# Side-chain changes in a minibinder against a Rhodobacterales Tat pathway signal sequence domain protein

The binder covered a surface built mainly from β-strands, where a patch of leucine and valine side chains lay among acidic and other polar residues. This surface belonged to a Tat pathway signal sequence domain protein from Rhodobacterales.

Target sequence: MLTRSLLIGLAGLSLCVPALADEAPHLSIELNTTDSVEAGCRLTFVVEHNLASDLSDLVFETVLFDASGQVDRLTLFDFGSVPPNRPRVRQFEMADLACTDLSRVLFNGVNACSGEGIDAEMCNDLLKVRSRSEVEVLG

The starting design, a minibinder of 63 residues: NEALGKALIKLIAEIQELIEKVANGKGSERTVIQIKRYIKLLAKYIPIYIEVEREERRAGGQQ

The predicted pose of the binder on its target:
Amino acid sequence: MLTRSLLIGLAGLSLCVPALADEAPHLSIELNTTDSVEAGCRLTFVVEHNLASDLSDLVFETVLFDASGQVDRLTLFDFGSVPPNRPRVRQFEMADLACTDLSRVLFNGVNACSGEGIDAEMCNDLLKVRSRSEVEVLG
Amino acid sequence: NEALGKALIKLIAEIQELIEKVANGKGSERTVIQIKRYIKLLAKYIPIYIEVEREERRAGGQQ
């Protein structure tokens, strides 16, 4: 009885290597809310990363799509400086675009991503996007 | 196509607003960096737009 329980416990510990599941590198951008404002739509993003150093510049080329699925505009979302493991909130106001007319935001590529030991290819490869809103986010 | 052309016009208008902000003494060093980045974005998409227009003219503009 006790020997079977001990073997199962040891096998479970051997198969479970949480230390090898250390936090994988990531760069997360979440569209948290959209708000109708007088002249357009305000997009609120939460950005967070666990890279080894501060990002001194984080800028994405983005494409906005209207409700018909056509390109509405090309722009840059400048997230600025983002320290590791500390979420930052950044807002962008899209003039002359009602929130109900915005269907998707495409993060189409890194315009800038700088930090010690960090380059644009790394930021592109590690980017994960999501949305808490009705607006779809792709990247 | 028409949507891409309109999007480029909007980008040009955004650049103009940033330039006016600098000209009115309300810009910062970061505003100048934004202008440079937006001009780079515009320069990337102008050749794409021209090629799309040529393809549409061949396919749909056969008179």
């Amino acid at each position: 009885m006790l020997t079977r329980s001990l073997l199962i416990g040891l096998a479970g510990l051997s198969l479970c290597v949480p230390a090898l599941a250390d936090e994988a590198p990531h760069l997360s951008i979440e569209l948290n809310t959209t708000d109708s404002v007088e002249a357009g739509c305000r997009l609120t993003f939460v950005v967070e990363h666990n890279l080894a150093s501060d990002l001194s510049d984080l800028v994405f080329e983005t494409v906005l799509f209207d409700a018909s699925g056509q390109v509405d505009r090309l722009t840059l979302f400048d997230f600025g400086s983002v320290p590791p493991n500390r979420p930052r909130v950044r807002q962008f106001e899209m003039a002359d675009l009602a929130c109900t007319d915005l269907s998707r935001v495409l993060f189409n590529g890194v315009n800038a991503c700088s930090g010690e030991g960090i380059d644009a290819e790394m930021c592109n490869d590690l980017l994960k996007v999501r949305s808490r809103s009705e607006v779809e986010v792709l990247g | 196509n028409e949507a891409l052309g309109k999007a480029l016009i909007k980008l040009i208008a955004e650049i103009q607003e940033l330039i006016e902000k600098v000209a009115n003494g309300k810009g910062s060093e970061r505003t100048v960096i934004q202008i440079k980045r937006y001009i780079k974005l515009l320069a990337k998409y102008i050749p794409i737009y021209i090629e799309v227009e040529r393809e549409e003219r061949r396919a749909g503009g056969q008179q």

All structures, and every gain, loss or lack of effect described here, were computed rather than measured.

The binder's second helix supplied most of the starting interface, reaching from target Asp57 and Asp78 across Leu76 to Leu74 and Glu61. Its first helix met target Gln70, Asp72 and Arg73.

## Trial 1: Arg30 to Asp and Leu41 to Lys

On the binder's second helix, Arg30 formed salt bridges with target Asp57 and Asp78, while Leu41 nestled against Glu61, Leu74, Thr75 and Leu76. With Asp and Lys in their respective places, binding was expected to be far weaker than that of the starting design.

The variant could not be placed reliably on the target. Asp30 would probably face like charges, and Lys41 would bury a charge among leucines, but the effects could not be separated. Neither change was kept.

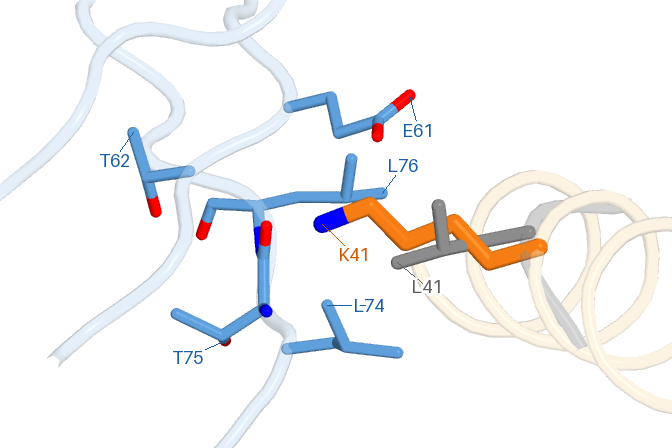
Leu41 to Lys, laid onto the earlier design's pose, with the old side chain gray, the new one orange, and target Glu61, Thr62, Leu74, Thr75 and Leu76 blue. The close-ups each come from a single predicted structure, whose polar contacts are dashed; the text follows the consensus of the predictions, so the two can differ.

## Trial 2: Lys10 to Ala

Lys10, on the binder's first helix, made a salt bridge with target Asp72 and a hydrogen bond to its backbone, close to the like charge of Arg73. Changing it to Ala lowered the predicted affinity.

Ala10 had no lasting contact with the target, although binder Tyr38 gained packing against Thr75. The bonds to Asp72 apparently outweighed any repulsion from Arg73, and Lys10 stayed.

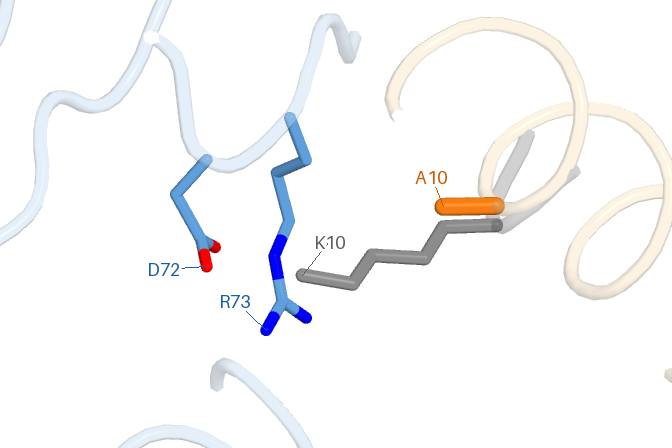
Lys10 to Ala, with target Asp72 and Arg73.

## Trial 3: Arg30 to Lys

Binder Arg30, the partner of target Asp57 and Asp78, was changed to Lys. The change was computed to be about neutral for binding.

Lys30 only grazed Asp78. The salt bridges thus seemed dispensable, perhaps because a positive charge near the acidic pair was enough. The starting design remained the best design so far.

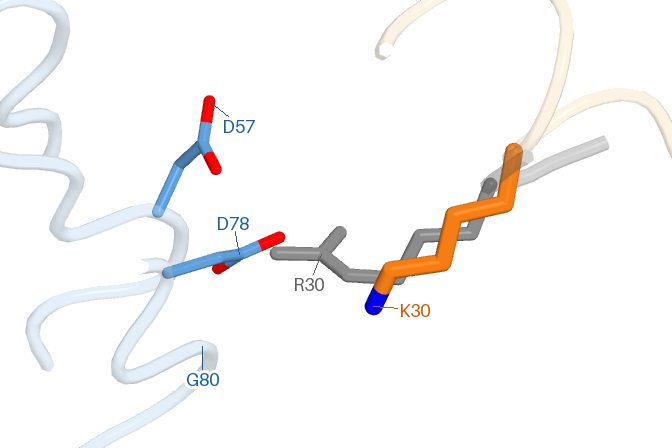
Arg30 to Lys, with target Asp57, Asp78 and Gly80.

## Trial 4: Tyr45 to Leu

Tyr45, on the binder's second helix, hydrogen-bonded to target Glu61 and Asn108 and rested against Glu61 and Leu74. The Leu variant was expected to bind more weakly than the best design so far.

Leu45 touched only Leu74, and binder Leu41 lost its own contact with that residue. A smaller side chain with no hydrogen-bond donor probably served this partly polar site poorly. The change was dropped.

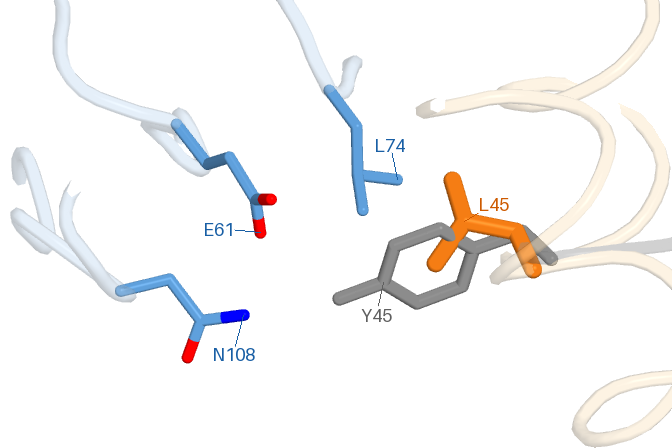
Tyr45 to Leu, with target Glu61, Leu74 and Asn108.

## Trial 5: Tyr45 to Trp

The same Tyr45, in contact with target Glu61, Leu74 and Asn108, was next changed to Trp. The binder then showed a predicted gain in affinity.

Trp45 gave up the bond to Asn108 but still hydrogen-bonded to Glu61 and lay against Leu74. The indole likely suited the site by combining an NH donor with a broader nonpolar face. Trp45 was carried forward.

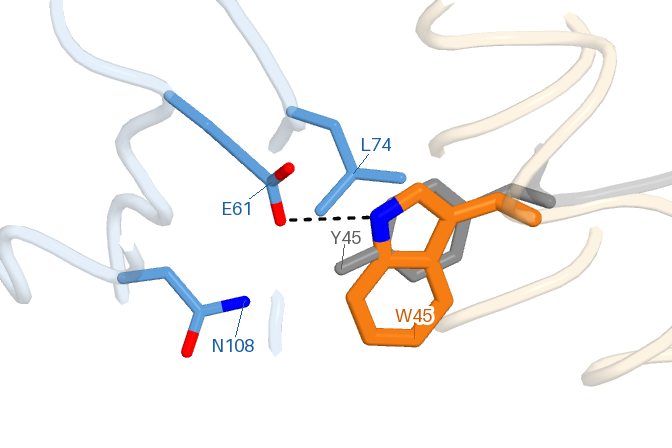
Tyr45 to Trp, with target Glu61, Leu74 and Asn108.

## Trial 6: Ile39 to Met

Binder Ile39 sat on the second helix without consistently touching the target. With Met there, the binder was predicted to bind about as avidly as the best design so far.

Met39 also stayed clear of the target, which probably explained the tolerance. Ile39 was retained.

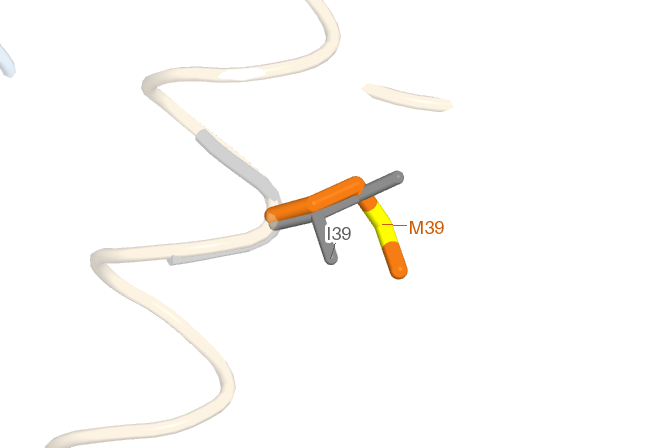
Ile39 to Met, with no target residue near enough to draw.

## Trial 7: Glu17 to Arg and Glu20 to Asp

Glu17 and Glu20, on the binder's first helix, had no persistent target contacts. For the variant with Arg17 and Asp20, binding was expected to be stronger than that of the best design so far.

Neither new residue engaged the target, and binder Arg37 lost its packing against Asn111, so the contacts did not explain the gain. Both changes were carried forward, with their separate contributions unknown.

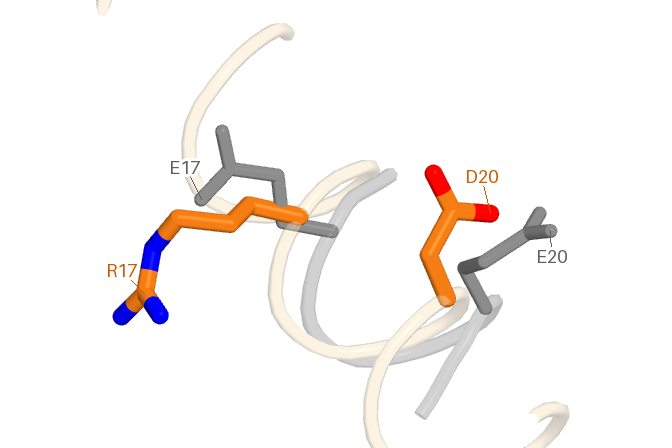
Glu17 to Arg and Glu20 to Asp, with no target residue near enough to draw.

## Trial 8: Leu41 to Ala and Trp45 to Phe

Binder Leu41 lay against target Glu61, Leu74, Thr75 and Leu76, while Trp45, one helical turn away, bonded to Glu61 and covered Leu74. Changing them to Ala and Phe sharply lowered the modelled affinity.

Ala41 reached only Glu61, and Phe45 kept the Leu74 contact without the hydrogen bond. Lost nonpolar packing and the missing donor may both have mattered. The pair was discarded.

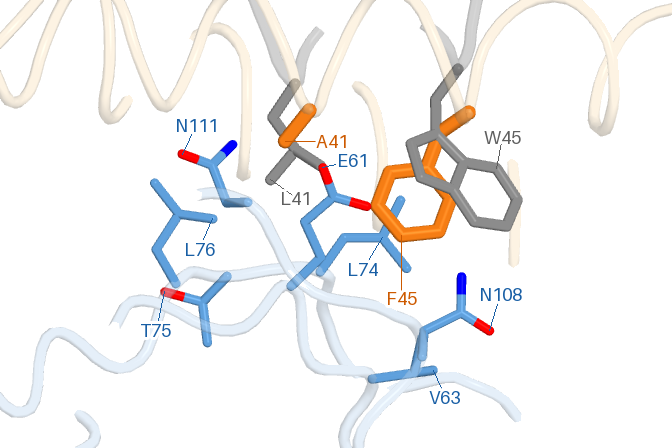
Leu41 to Ala and Trp45 to Phe, with target residues including Glu61, Leu74, Thr75 and Leu76.

## Trial 9: Arg37 to Asp

Arg37, on the binder's second helix, formed a salt bridge with target Asp57 and leaned on Val59. The change to Asp was predicted to be roughly neutral for binding.

Asp37 lost those contacts but hydrogen-bonded to target Asn111, which may have compensated. A positive charge did not appear essential here, though Arg37 stayed.

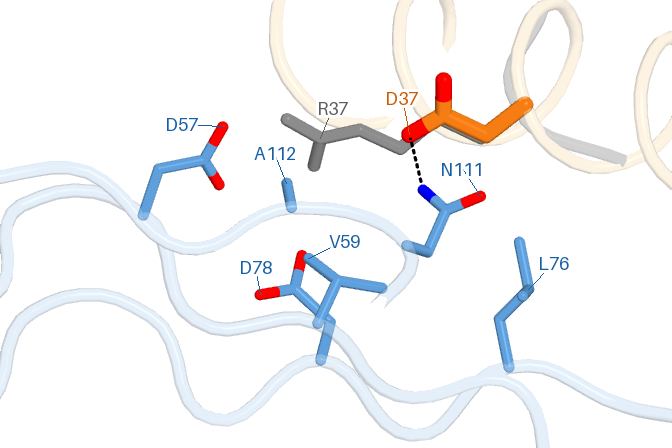
Arg37 to Asp, with target residues including Asp57, Val59 and Asn111.

## Trial 10: Arg37 to Leu

Binder Arg37, still meeting target Asp57 and Val59, was changed to Leu. This variant was expected to bind less tightly than the best design so far.

Leu37 packed against target Leu76 but made no polar interaction. Since Asp had been tolerated, the likely shortcoming was the absence of a group able to pair with Asp57 or Asn111. The change was not kept.

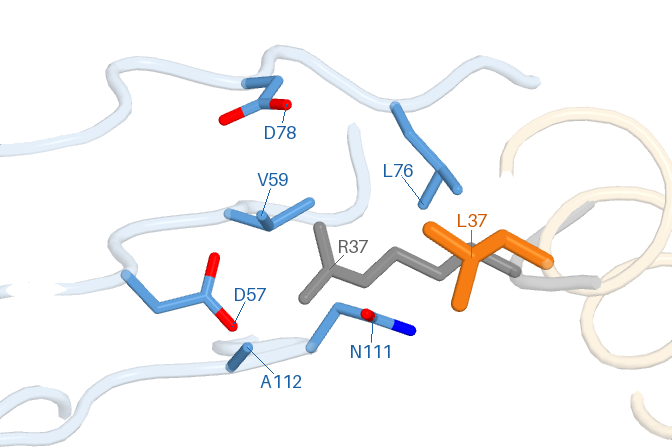
Arg37 to Leu, with target residues including Asp57, Val59, Leu76 and Asn111.

## Trial 11: Gln34 to Met

Binder Gln34 lay between Arg30 and Tyr38 along the second helix and made no stable target contact. After the change to Met, the binder showed a computed gain in affinity over the best design so far.

Met34 settled against target Val59, Leu76 and Asp78, and binder Arg37 regained its contact with Asn111. The flexible, nonpolar side chain probably covered hydrophobic surface that the amide had left unused. Met34 was carried forward.

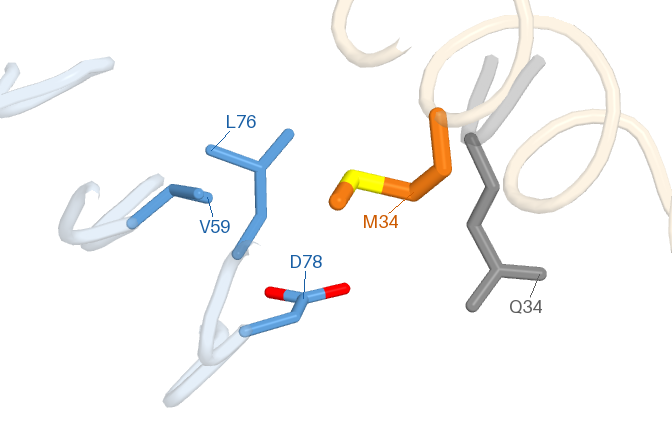
Gln34 to Met, with target Val59, Leu76 and Asp78.

## Trial 12: Tyr38 to Phe

Binder Tyr38 now rested on target Thr75 and Leu76, hydrogen-bonding to Thr75 and to the Leu76 backbone. The binder with Phe was predicted to bind about as avidly as the best design so far.

Phe38 kept the packing without the hydrogen bonds, and binder Lys10 gained contact with Arg73. The hydroxyl seemed to add little, perhaps because its bonds merely replaced bonds to water. Tyr38 remained.

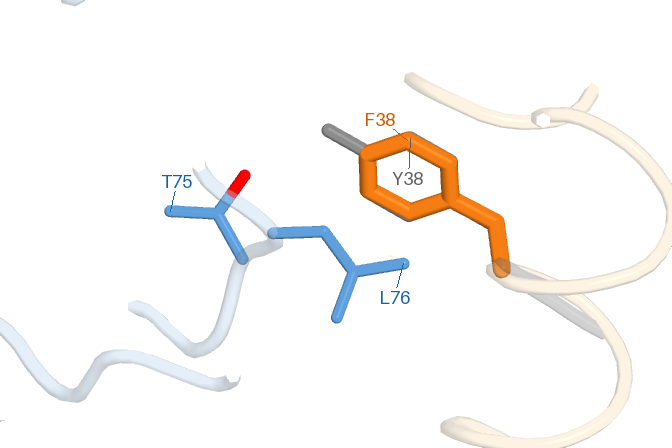
Tyr38 to Phe, with target Thr75 and Leu76.

## Trial 13: Arg37 to Lys

At this stage binder Arg37 paired with target Asp57 and touched Asn111. For the Lys variant, binding was expected to be on par with that of the best design so far.

Lys37 preserved the salt bridge, lay against Val59 and Asn111, and hydrogen-bonded to Asn111. This supported the inference that several polar side chains could serve here. Arg37 was retained.

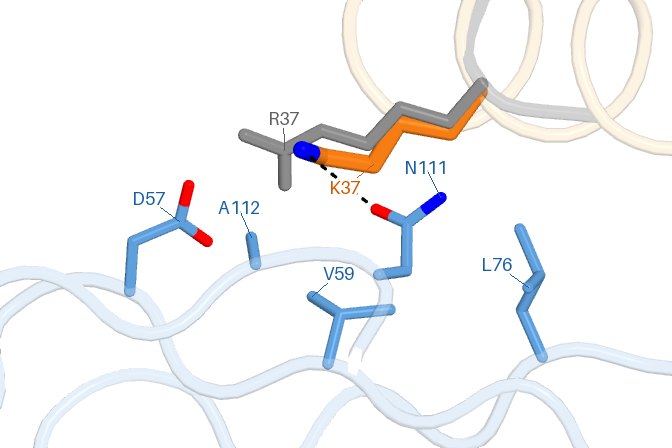
Arg37 to Lys, with target residues including Asp57, Val59 and Asn111.

## Trial 14: Lys10 to Asp and Arg37 to Val

Binder Lys10 bonded to the side chain and backbone of target Asp72, and Arg37 engaged Asp57 and Asn111. Changing them to Asp and Val greatly lowered the predicted affinity.

Asp10 scarcely reached Asp72, and Val37 touched only Leu76. Binder Met34 lost Val59 and Tyr38 lost its backbone hydrogen bond, although Lys44 and Trp45 gained packing against target Glu61 and Val63, respectively. Removing salt bridges from both helices was a plausible cause, consistent with trials 2 and 10, but neither change was tested alone. Both were dropped.

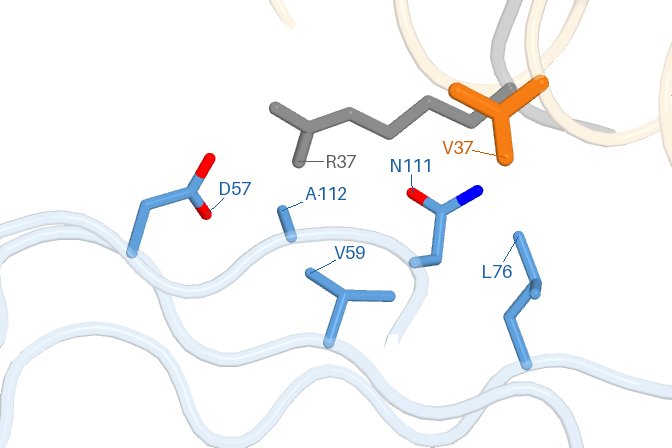
Arg37 to Val, with target residues including Asp57, Val59, Leu76 and Asn111.

## Trial 15: Leu11 to Pro

Leu11, within the binder's first helix, only brushed target Leu74. The change to Pro was predicted to hurt binding.

Pro11 packed against Leu74, and binder Ala7 gained a backbone hydrogen bond with that residue. However, binder Ala3 left Gln70, and Lys10 traded its bonds to Asp72 for contact with Arg73 and a salt bridge to Asp96. Proline lacks the backbone NH that a helix needs and probably distorted this one. Leu11 stayed.

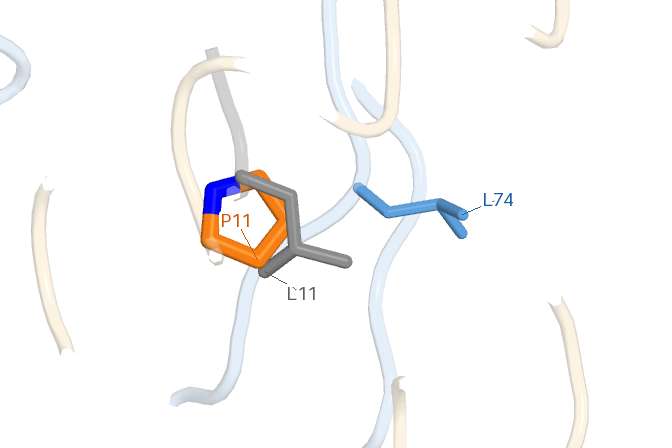
Leu11 to Pro, with target Leu74.

## Trial 16: Tyr38 to Met

Binder Tyr38, packed against and hydrogen-bonded to target Thr75 and Leu76, was changed to Met. The variant was expected to bind about as tightly as the best design so far.

Met38 kept only the Leu76 packing, while binder Lys10 gained contact with Arg73. As with Phe, nonpolar cover for Leu76 appeared sufficient. The change was not adopted.

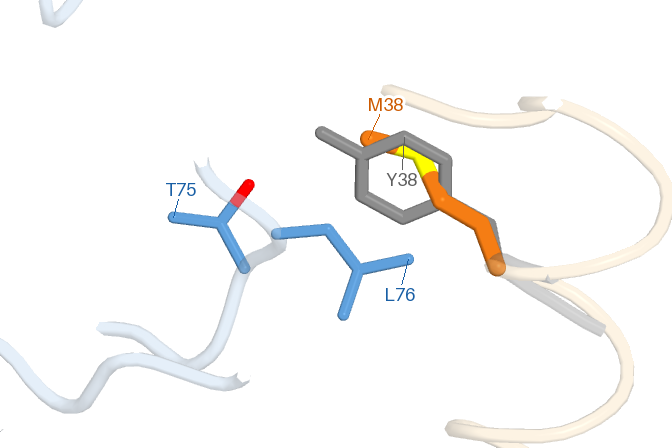
Tyr38 to Met, with target Thr75 and Leu76.

## Glu17 to Arg, Glu20 to Asp, Gln34 to Met and Tyr45 to Trp together

The best design overall carried these four changes. It was predicted to bind far better than the start, and its interface was modelled with confidence.

Final sequence: NEALGKALIKLIAEIQRLIDKVANGKGSERTVIMIKRYIKLLAKWIPIYIEVEREERRAGGQQ

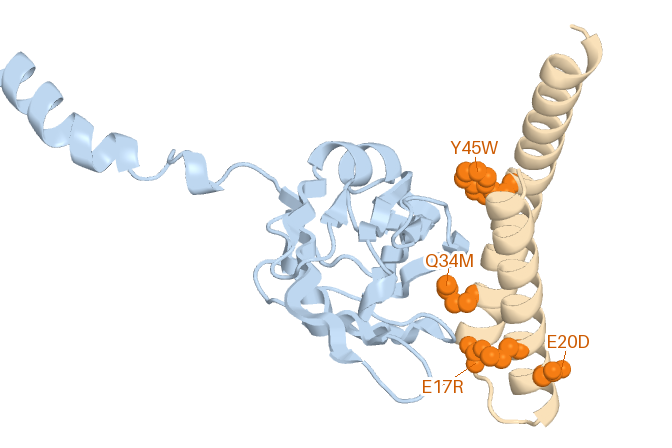
The final complex, with the target pale blue, the binder pale orange and the side chains that differ from the start as orange spheres.

The predictions favored a binder whose second helix covered target Val59, Leu74 and Leu76 with substantial nonpolar side chains: Met at 34, Leu at 41, and Tyr, Phe or Met at 38. At 45 they favored an aromatic residue able to donate a hydrogen bond to target Glu61, with Trp ahead of Tyr.

Around this core, they favored binder Lys10 against target Asp72, Arg or Lys at 30 near Asp78, and a polar residue of either charge at 37. Binder Lys44 paired with Glu61 but was never varied, and Arg17 with Asp20 helped for reasons the contacts did not reveal. The changes to avoid were Ala at 10, Pro at 11, and Leu at 37 or 45. The largest predicted losses came from paired changes that shrank the core side chains, or that set Asp against the target's acidic residues while also putting Lys at 41 or Val at 37.